The target is a homolog of the transcriptional repressor SmtB from Actinomycetota.

Target sequence: MSVAADPWSALADPTRRTVFARVAAGPCSVTEIARDLPVSRPAVSQHLRVLLDAQLVDVRKQGRERVYRPRPDGLAAMRRELEGYWTQTLTTFKHLAERAYAEEGNPPS

Starting nanobody, numbered sequentially along the chain: QVQLQESGGGLVQAGGSLRLSCAASGSIDNIFSMGWYRQAPGKQREFVAISLFGIKTYAGSVKGRFTISRDNAKNTVYLQMNSLEPEDTAVYYCNVLDDEEFYWGQGTQVTVSA

In silico complex, binder last:
């Protein structure tokens, strides 16, 4: 049984991040990505397959070319997770500051 | 609808620098990426740079010379262009992915003289 790939694991590879960012700049083919980035065509194809499996990109056939574009729901899910981590981090800072203030002996009197 | 306003283009000598800006305004939902393309006369529009969740990616022809950055509070993207060459002469367009749609600016002319 196959489980959908984790988007965060799919973006652990630095080169794959650049391929994904290029797709997020606008719909593009393997040829366009390989022309624009210092990544070989076979490597681009392999990175795109991983991004497809992680549901970060979609592909459609337009004429004789396969055109990739970012999936909006994948991007929205990543934003929500990042915003959740950010909120949790800020809440943690708030609690640590409050504990430090109390531990420094700042009584209400 | 998202409106994009580009600025900072102009005429510069080879080896010089320019800084382009593009501010997004209007009905903004969720800006995911902001980036730059360029189009030279008689050529197709080509990718230059993009910023997505802090991931910065450049076309090979500009890597090391151009730097993209964003000010998310102002919904503004910048392109710092150093070591400019005559081959960099083009109309530079910013683009934005807001929610599900790509929006494009009107373009700003950059001309690099020999």
């Amino acid at each position: 049984m196959s489980v959908a790939a984790d988007p965060w694991s799919a973006l652990a590879d630095p080169t794959r991040r650049t391929v994904f960012a290029r797709v997020a700049a606008g719909p593009c083919s393997v040829t366009e990505i390989a022309r624009d980035l210092p990544v070989s065509r076979p490597a681009v194809s392999q990175h795109l397959r991983v991004l497809l499996d992680a549901q970060l990109v979609d592909v459609r056939k337009q004429g004789r070319e396969r055109v990739y574009r970012p999936r909006p729901d994948g991007l929205a899910a990543m934003r929500r997770e990042l915003e959740g981590y950010w909120t949790q981090t800020l809440t943690t800072f708030k609690h640590l500051a409050e504990r430090a203030y109390a531990e420094e002996g700042n009584p209400p009197s | 609808q998202v409106q994009l306003q580009e600025s900072g283009g102009g005429l510069v000598q080879a080896g010089g620098s320019l800084r382009l800006s593009c501010a997004a305004s209007g009905s903004i939902d969720n800006i995911f990426s902001m980036g730059w393309y360029r189009q030279a006369p008689g050529k197709q529009r080509e990718f230059v740079a993009i910023s997505l969740f802090g991931i910065k990616t450049y076309a090979g022809s500009v890597k090391g010379r151009f730097t993209i950055s964003r000010d998310n509070a102002k919904n503004t993207v910048y392109l710092q262009m150093n070591s400019l060459e005559p081959e960099d002469t083009a109309v530079y367009y910013c683009n934005v992915l807001d929610d599900e749609e790509f929006y494009w600016g009107q373009g700003t002319q950059v001309t690099v003289s020999a």

All structures and effects described here are unverified predictions from a structural model, not measurements.

## Variant 1: T57V and F102H

Combining T57V and F102H in the nanobody weakens the modelled interaction, so the starting design remains the baseline. There, T57 in CDR2 rests against target T18, while F102 in CDR3 covers target A24, A25, G26, P27 and P70. The variant has no reliable pose. Histidine's smaller, more polar ring may suit this nonpolar patch poorly, although the valine could also be responsible.

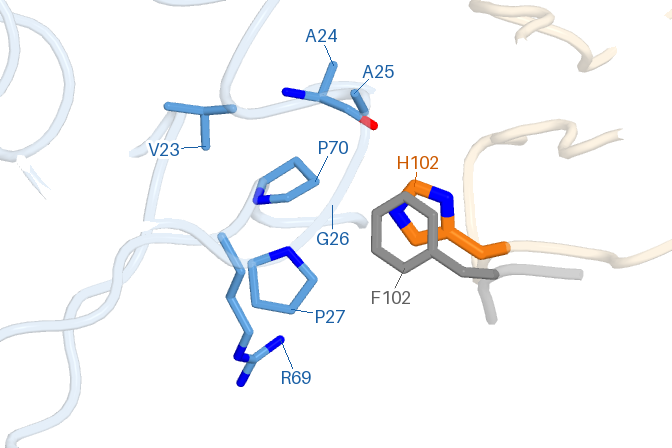
F102H beside target A24 to P27 and P70, with the old side chain gray, the new one orange and target residues blue. Only one of the repeated predictions is pictured each time, with dashes for its possible hydrogen bonds; the discussion ignores those that don't recur across predictions.

## Variant 2: S33K and I55F

With S33K and I55F, the modelled interaction becomes much weaker. Binder S33 in CDR1 hydrogen-bonds to the backbone of target A24, and binder I55 lies against target R17. The model cannot place the variant with confidence. A long, charged lysine may not fit where serine reaches the backbone, and phenylalanine adds bulk beside the arginine.

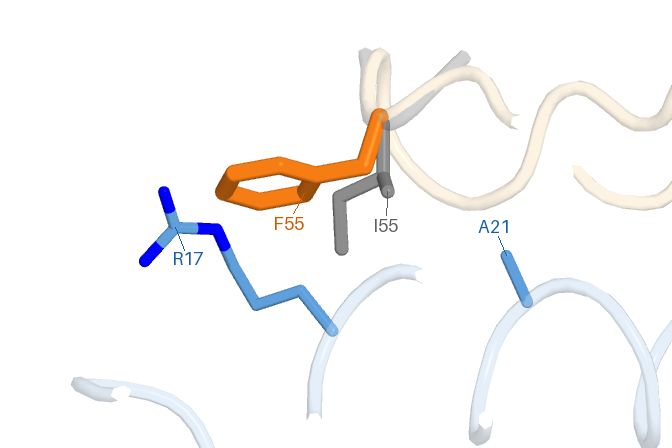
I55F near target R17 and A21, with the variant laid onto the baseline pose.

## Variant 3: L52M and F102S

L52M together with F102S also gives a much weaker modelled interaction. In the baseline, binder L52 sits against F20 and A24 on a target helix. Methionine keeps that position hydrophobic but is more flexible, whereas serine removes the entire ring at binder position 102. Losing that broad surface is a plausible cause, though no dependable pose emerges to confirm it.

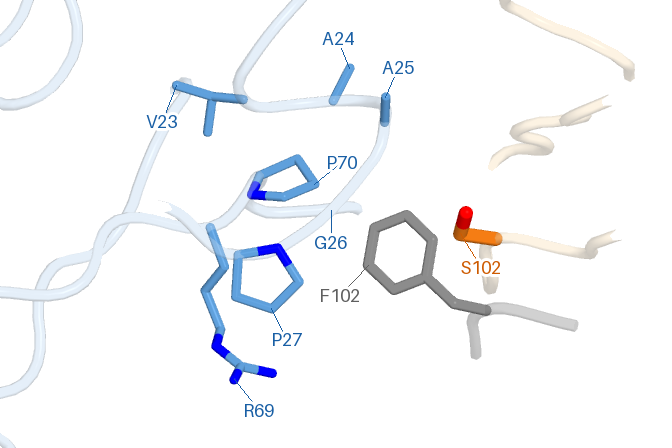
F102S beside target A24 to P27 and P70.

## Variant 4: N30S and F102H

Pairing N30S with F102H sharply weakens the modelled interaction. Binder N30 in CDR1 only grazes target R79, so it has little contact to lose, yet the variant's placement is uncertain. Histidine at binder position 102 has now fared poorly with different partners, which points toward it without isolating its effect.

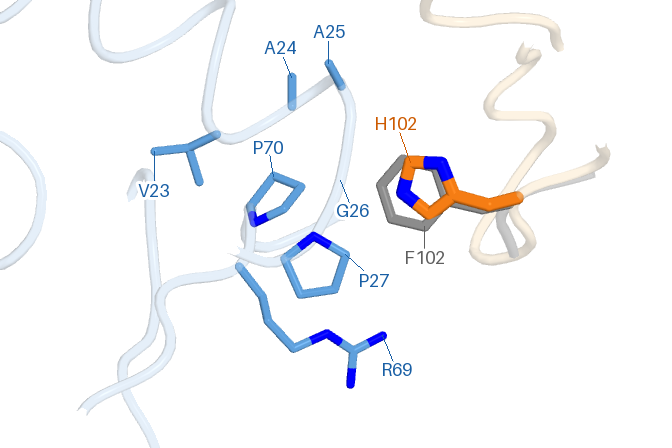
F102H against the target segment V23 to P27, with R69 and P70.

## Variant 5: I50W and L97W

The modelled interaction is far weaker after I50W and L97W. Binder I50 fits against target A21, A24 and A25, and binder L97 in CDR3 meets target P70. No trustworthy pose is found for the variant. Alanines let a partner approach a helix closely, so there may be too little room here for tryptophan.

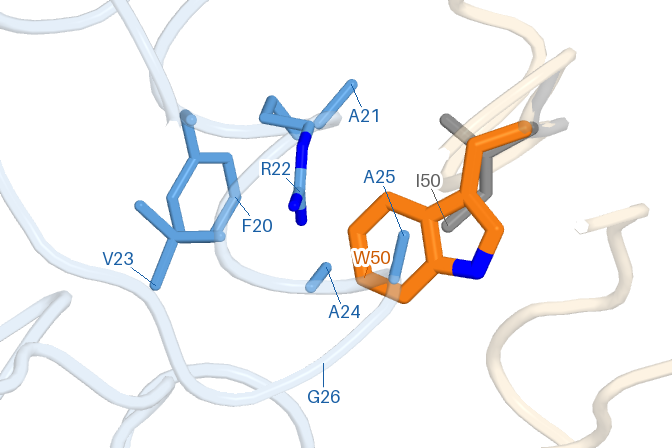
I50W near target A21, A24 and A25, with the variant superimposed on the baseline pose.

## Variant 6: S33Y and F53V

S33Y and F53V make the modelled interaction much weaker. The baseline's F53, in CDR2, lies against L75, M78, R79 and L82 of a target helix. Valine probably cannot span that surface, while tyrosine puts a large ring where binder S33 approaches target A24. With the variant's position unresolved, either lost packing or crowding could explain the result.

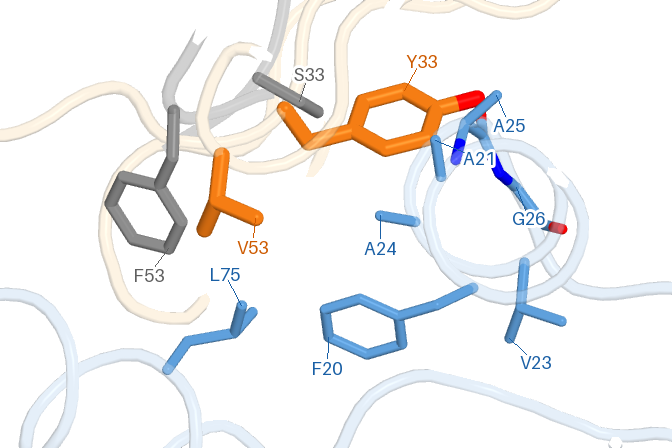
F53V and S33Y near target F20, A24 and L75, with the variant laid onto the baseline pose.

## Variant 7: K56L and F102H

When K56L accompanies F102H, the modelled interaction again weakens greatly. Binder K56 has no persistent contact with the target, and the variant yields no convincing pose. Suspicion therefore falls once more on the histidine, although losing a lysine could affect CDR2 indirectly.

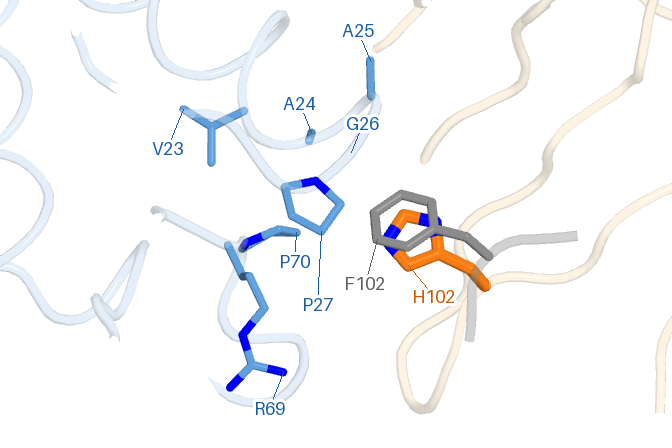
F102H near target A24, A25, G26, P27 and P70.

## Variant 8: I31A and T57G

Shortening two side chains through I31A and T57G leaves the modelled interaction far weaker. Binder I31 hydrogen-bonds to target R79 through its backbone, a bond alanine could in principle keep. Glycine, however, has no side chain to lay against target T18. The model settles on no clear arrangement, and both mutations might loosen the loops that carry them.

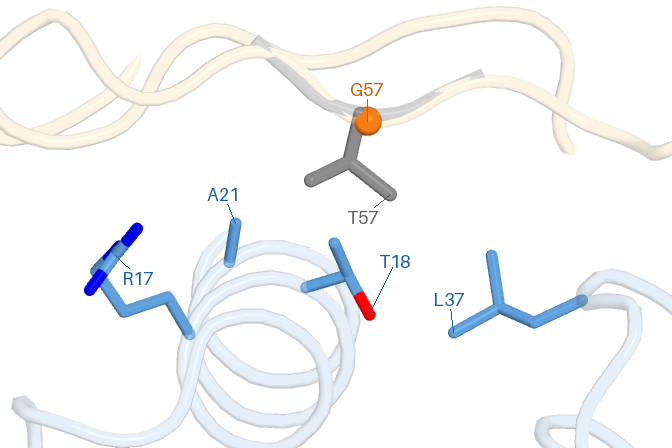
T57G near target R17, T18, A21 and L37, with the variant overlaid on the baseline pose.

## Variant 9: I55L and L97G

I55L with L97G produces a large weakening of the modelled interaction. Leucine preserves the size and hydrophobicity of the binder residue facing target R17, changing only its branching. Glycine removes the side chain that meets target P70 and makes CDR3 more flexible. That seems the greater disturbance, but the pose is too uncertain to assign a cause.

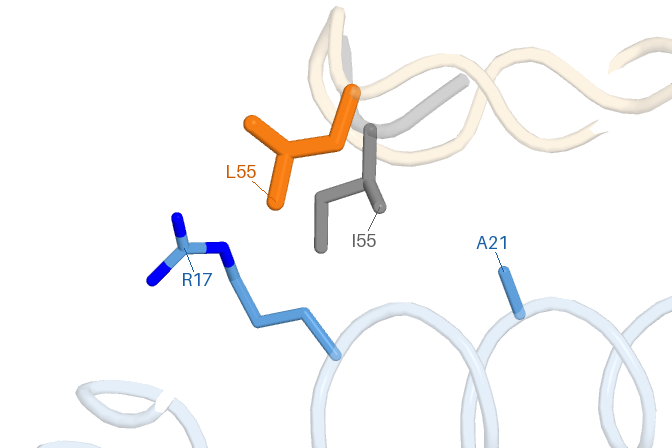
I55L beside target R17 and A21.

## Variant 10: T57V and F102Y

T57V and F102Y strengthen the modelled interaction, and both mutations enter the baseline. Binder V57 keeps threonine's contact with target T18 and adds target A21, which binder L52 now also reaches. Binder Y102 still covers target A24 to P27, giving up packing on P70 but gaining a hydrogen bond to the backbone of A24.

This variant differs from variant 1 only at binder position 102, so the model prefers tyrosine to histidine there. Tyrosine probably suits the site because it keeps a broad ring while adding a hydroxyl. The gain over the starting design could come from either mutation or both.

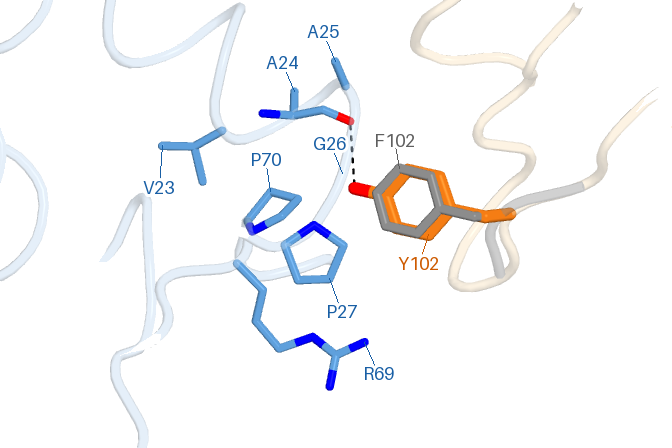
F102Y beside target A24, A25, G26 and P27.

## Variant 11: N30S and Y58V

Adding N30S and Y58V makes the modelled interaction stronger, and this variant becomes the baseline. Binder S30 forms a hydrogen bond to target R79, which asparagine only brushed. At binder position 58, valine is as marginal to target D36 and L37 as tyrosine was. The new bond is the likeliest explanation, though the mutations are not separated. N30S also appeared in variant 4, which adds to the suspicion that histidine caused the loss there.

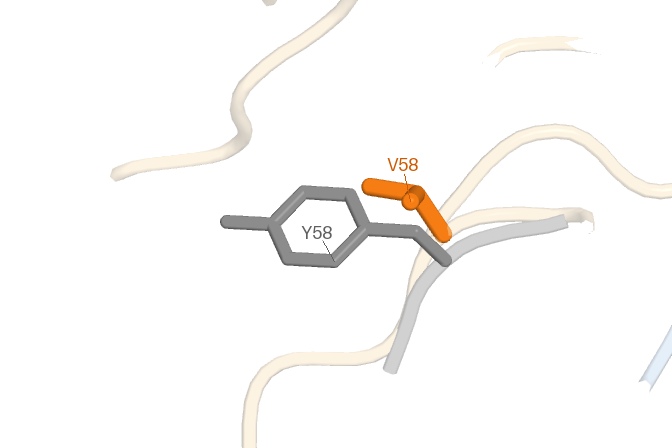
Y58V, with no target residue close enough to be drawn.

## Variant 12: I55D and A59D

Introducing I55D and A59D greatly weakens the modelled interaction. In the baseline, binder I55 leans on target R17 and binder A59 lightly touches target D36. The variant cannot be positioned reliably. Aspartate might pair with the arginine, but it sacrifices nonpolar surface, and the other new aspartate may be repelled by target D36.

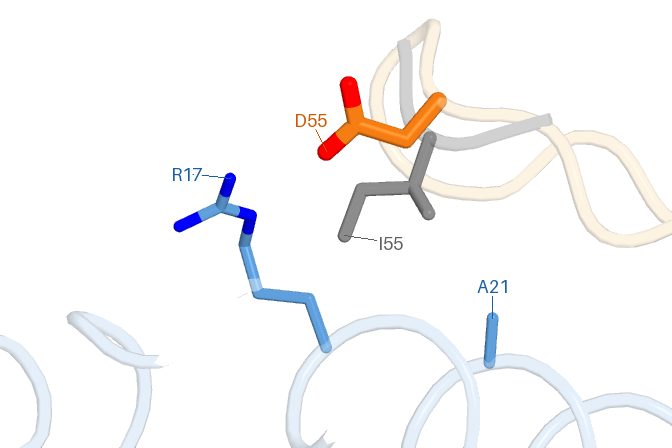
I55D near target R17 and A21, with the variant placed on the baseline pose.

## Variant 13: D29E and S33T

With D29E and S33T, the modelled interaction gets stronger, and both are carried into the baseline. Binder position 29 makes no lasting target contact before or after. Binder S33 by now only skims target A24, whereas T33 packs against it. Nearby, binder L52 gains target L75 and binder F53 gains target W8, while binder I50 loses target A24.

Threonine's extra methyl group may fill a small gap that lysine and tyrosine would overfill. An indirect contribution from the glutamate remains possible.

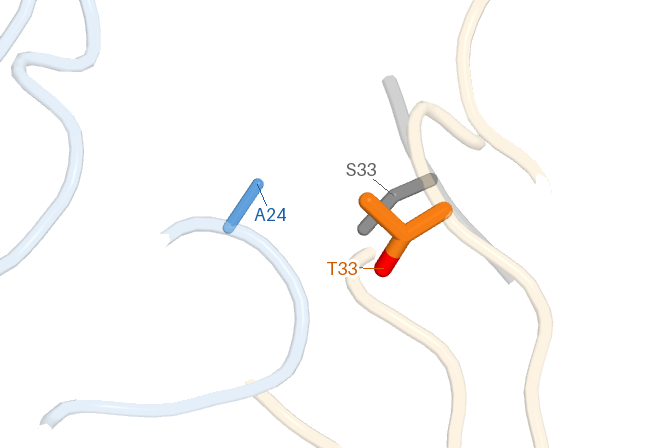
S33T beside target A24.

## Variant 14: F53L and V57L

F53L and V57L leave the modelled interaction much weaker. Binder F53 lies against target W8, M78 and R79, but L53 packs only on L82. Binder L57 extends beyond target T18 to A21, R22 and L37, and binder I50 regains target A24. These additions do not rescue the variant. Together with variant 6, this suggests that position 53 needs its aromatic ring, although the larger residue at 57 may also strain the fit.

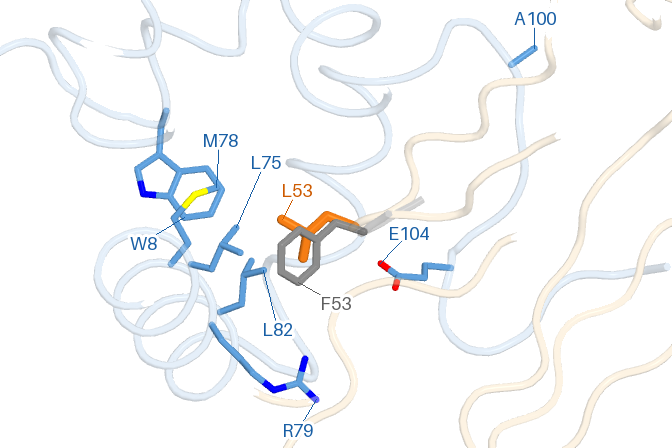
F53L among target W8, L75, M78, R79 and L82.

## Variant 15: T33S and L97F

Reverting through T33S while adding L97F weakens the modelled interaction considerably. Binder S33 loses threonine's packing on target A24. Binder F97 presses on target P70 and L75, which L97 only grazes in this baseline.

New hydrogen bonds join binder E29 to target R79, binder N95 to target A25 and binder Y102 to target V23, each involving backbone. However, the bond from binder S30 to target R79 disappears, as do the contacts of binder L52 with target L75 and binder F53 with target W8. The changes appear to trade away a better fit in CDR1 and CDR2.

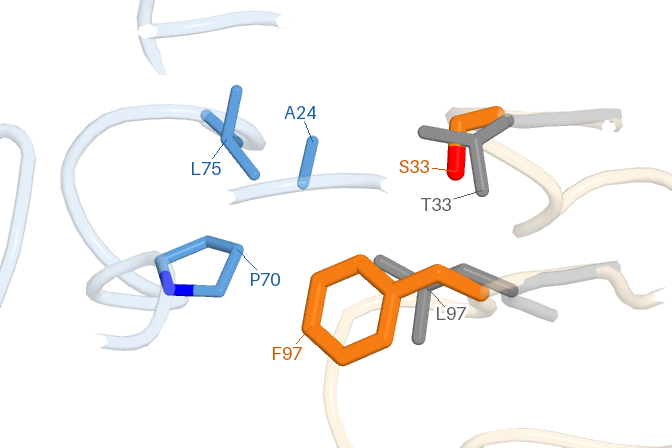
L97F and T33S near target A24, P70 and L75.

## Variant 16: I55D and L97F

The combination of I55D and L97F gives a far weaker modelled interaction. Binder D55 replaces packing on target R17 with a salt bridge, and binder F97 meets target P70, but the pose shifts. Binder N95 and Y102 gain bonds to the target backbone at A25 and V23, respectively. Meanwhile, binder S30 and I31 lose their bonds to target R79, and binder L52 leaves target L75. An attractive charge pair apparently cannot make up for this wider rearrangement.

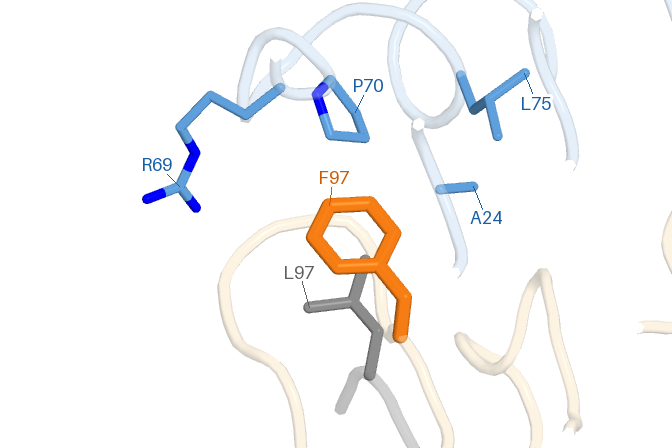
L97F near target A24, R69, P70 and L75.

## Variant 17: S30P and G54V

After S30P and G54V, the modelled interaction is much weaker. Binder P30 has no hydroxyl to bond with target R79 and hardly reaches it. Binder I31 loses its bond to that arginine too, binder F32 leaves target A76, and binder L52 leaves target L75, although binder N95 gains a bond to the backbone of target A25. Binder position 54 stays clear of the target as either residue. Proline may distort CDR1, and valine may restrict a CDR2 conformation that glycine allows.

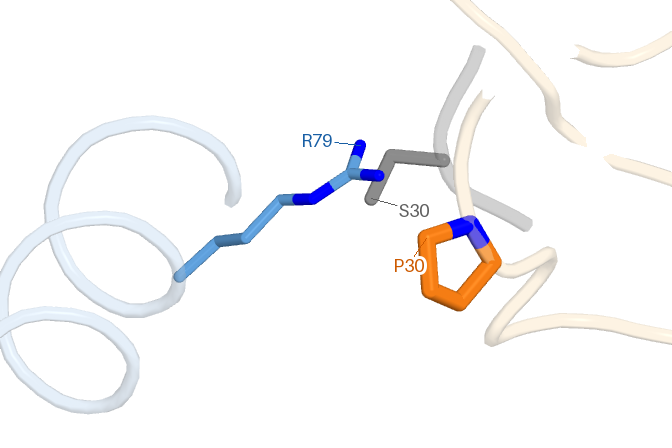
S30P beside target R79, with the baseline binder laid onto the new pose.

## What the predictions favor

The best design is variant 13, carrying D29E, N30S, S33T, T57V, Y58V and F102Y. Its modelled interaction is much stronger than that of the starting nanobody, and its interface is predicted with confidence.

Final sequence: QVQLQESGGGLVQAGGSLRLSCAASGSIESIFTMGWYRQAPGKQREFVAISLFGIKVVAGSVKGRFTISRDNAKNTVYLQMNSLEPEDTAVYYCNVLDDEEYYWGQGTQVTVSA

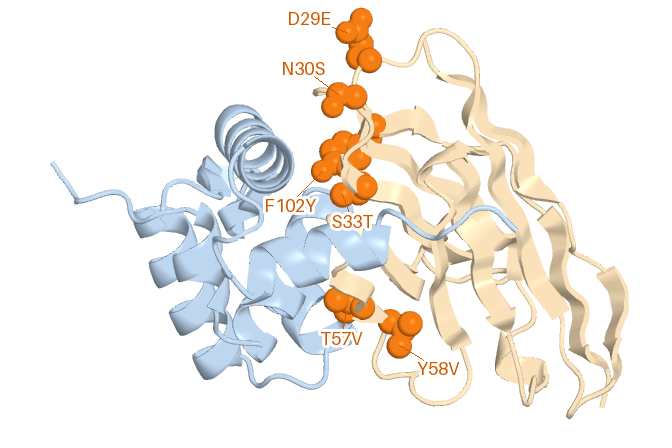
The final complex, with the target pale blue, the binder pale orange and side chains that differ from the start as orange spheres.

The predictions favor close, mostly nonpolar packing along target R17 to A25, supplied by binder I50, L52, I55 and V57, with a compact threonine at 33. They also favor aromatic rings on either side: binder F53 against target W8, M78 and R79, and binder Y102 over target A24 to P27, where it hydrogen-bonds to the backbone.

Target R79 is served by a small polar serine at binder position 30, the backbone of binder I31 and the ring of binder F32. The binder framework contributes through Y37 and F47 near target R22 and A25, and G60 at target D36, though these positions were never varied.

Because mutations came in pairs, the cautions are inferences. The predictions argue against bulky residues at binder positions 33, 50 and 97, loss of the ring at 53, histidine or serine at 102, aspartate at 55, proline at 30, and glycine at 57 or 97. Above all, they disfavor gaining local contacts at the expense of the packing and hydrogen bonds around target L75 and R79.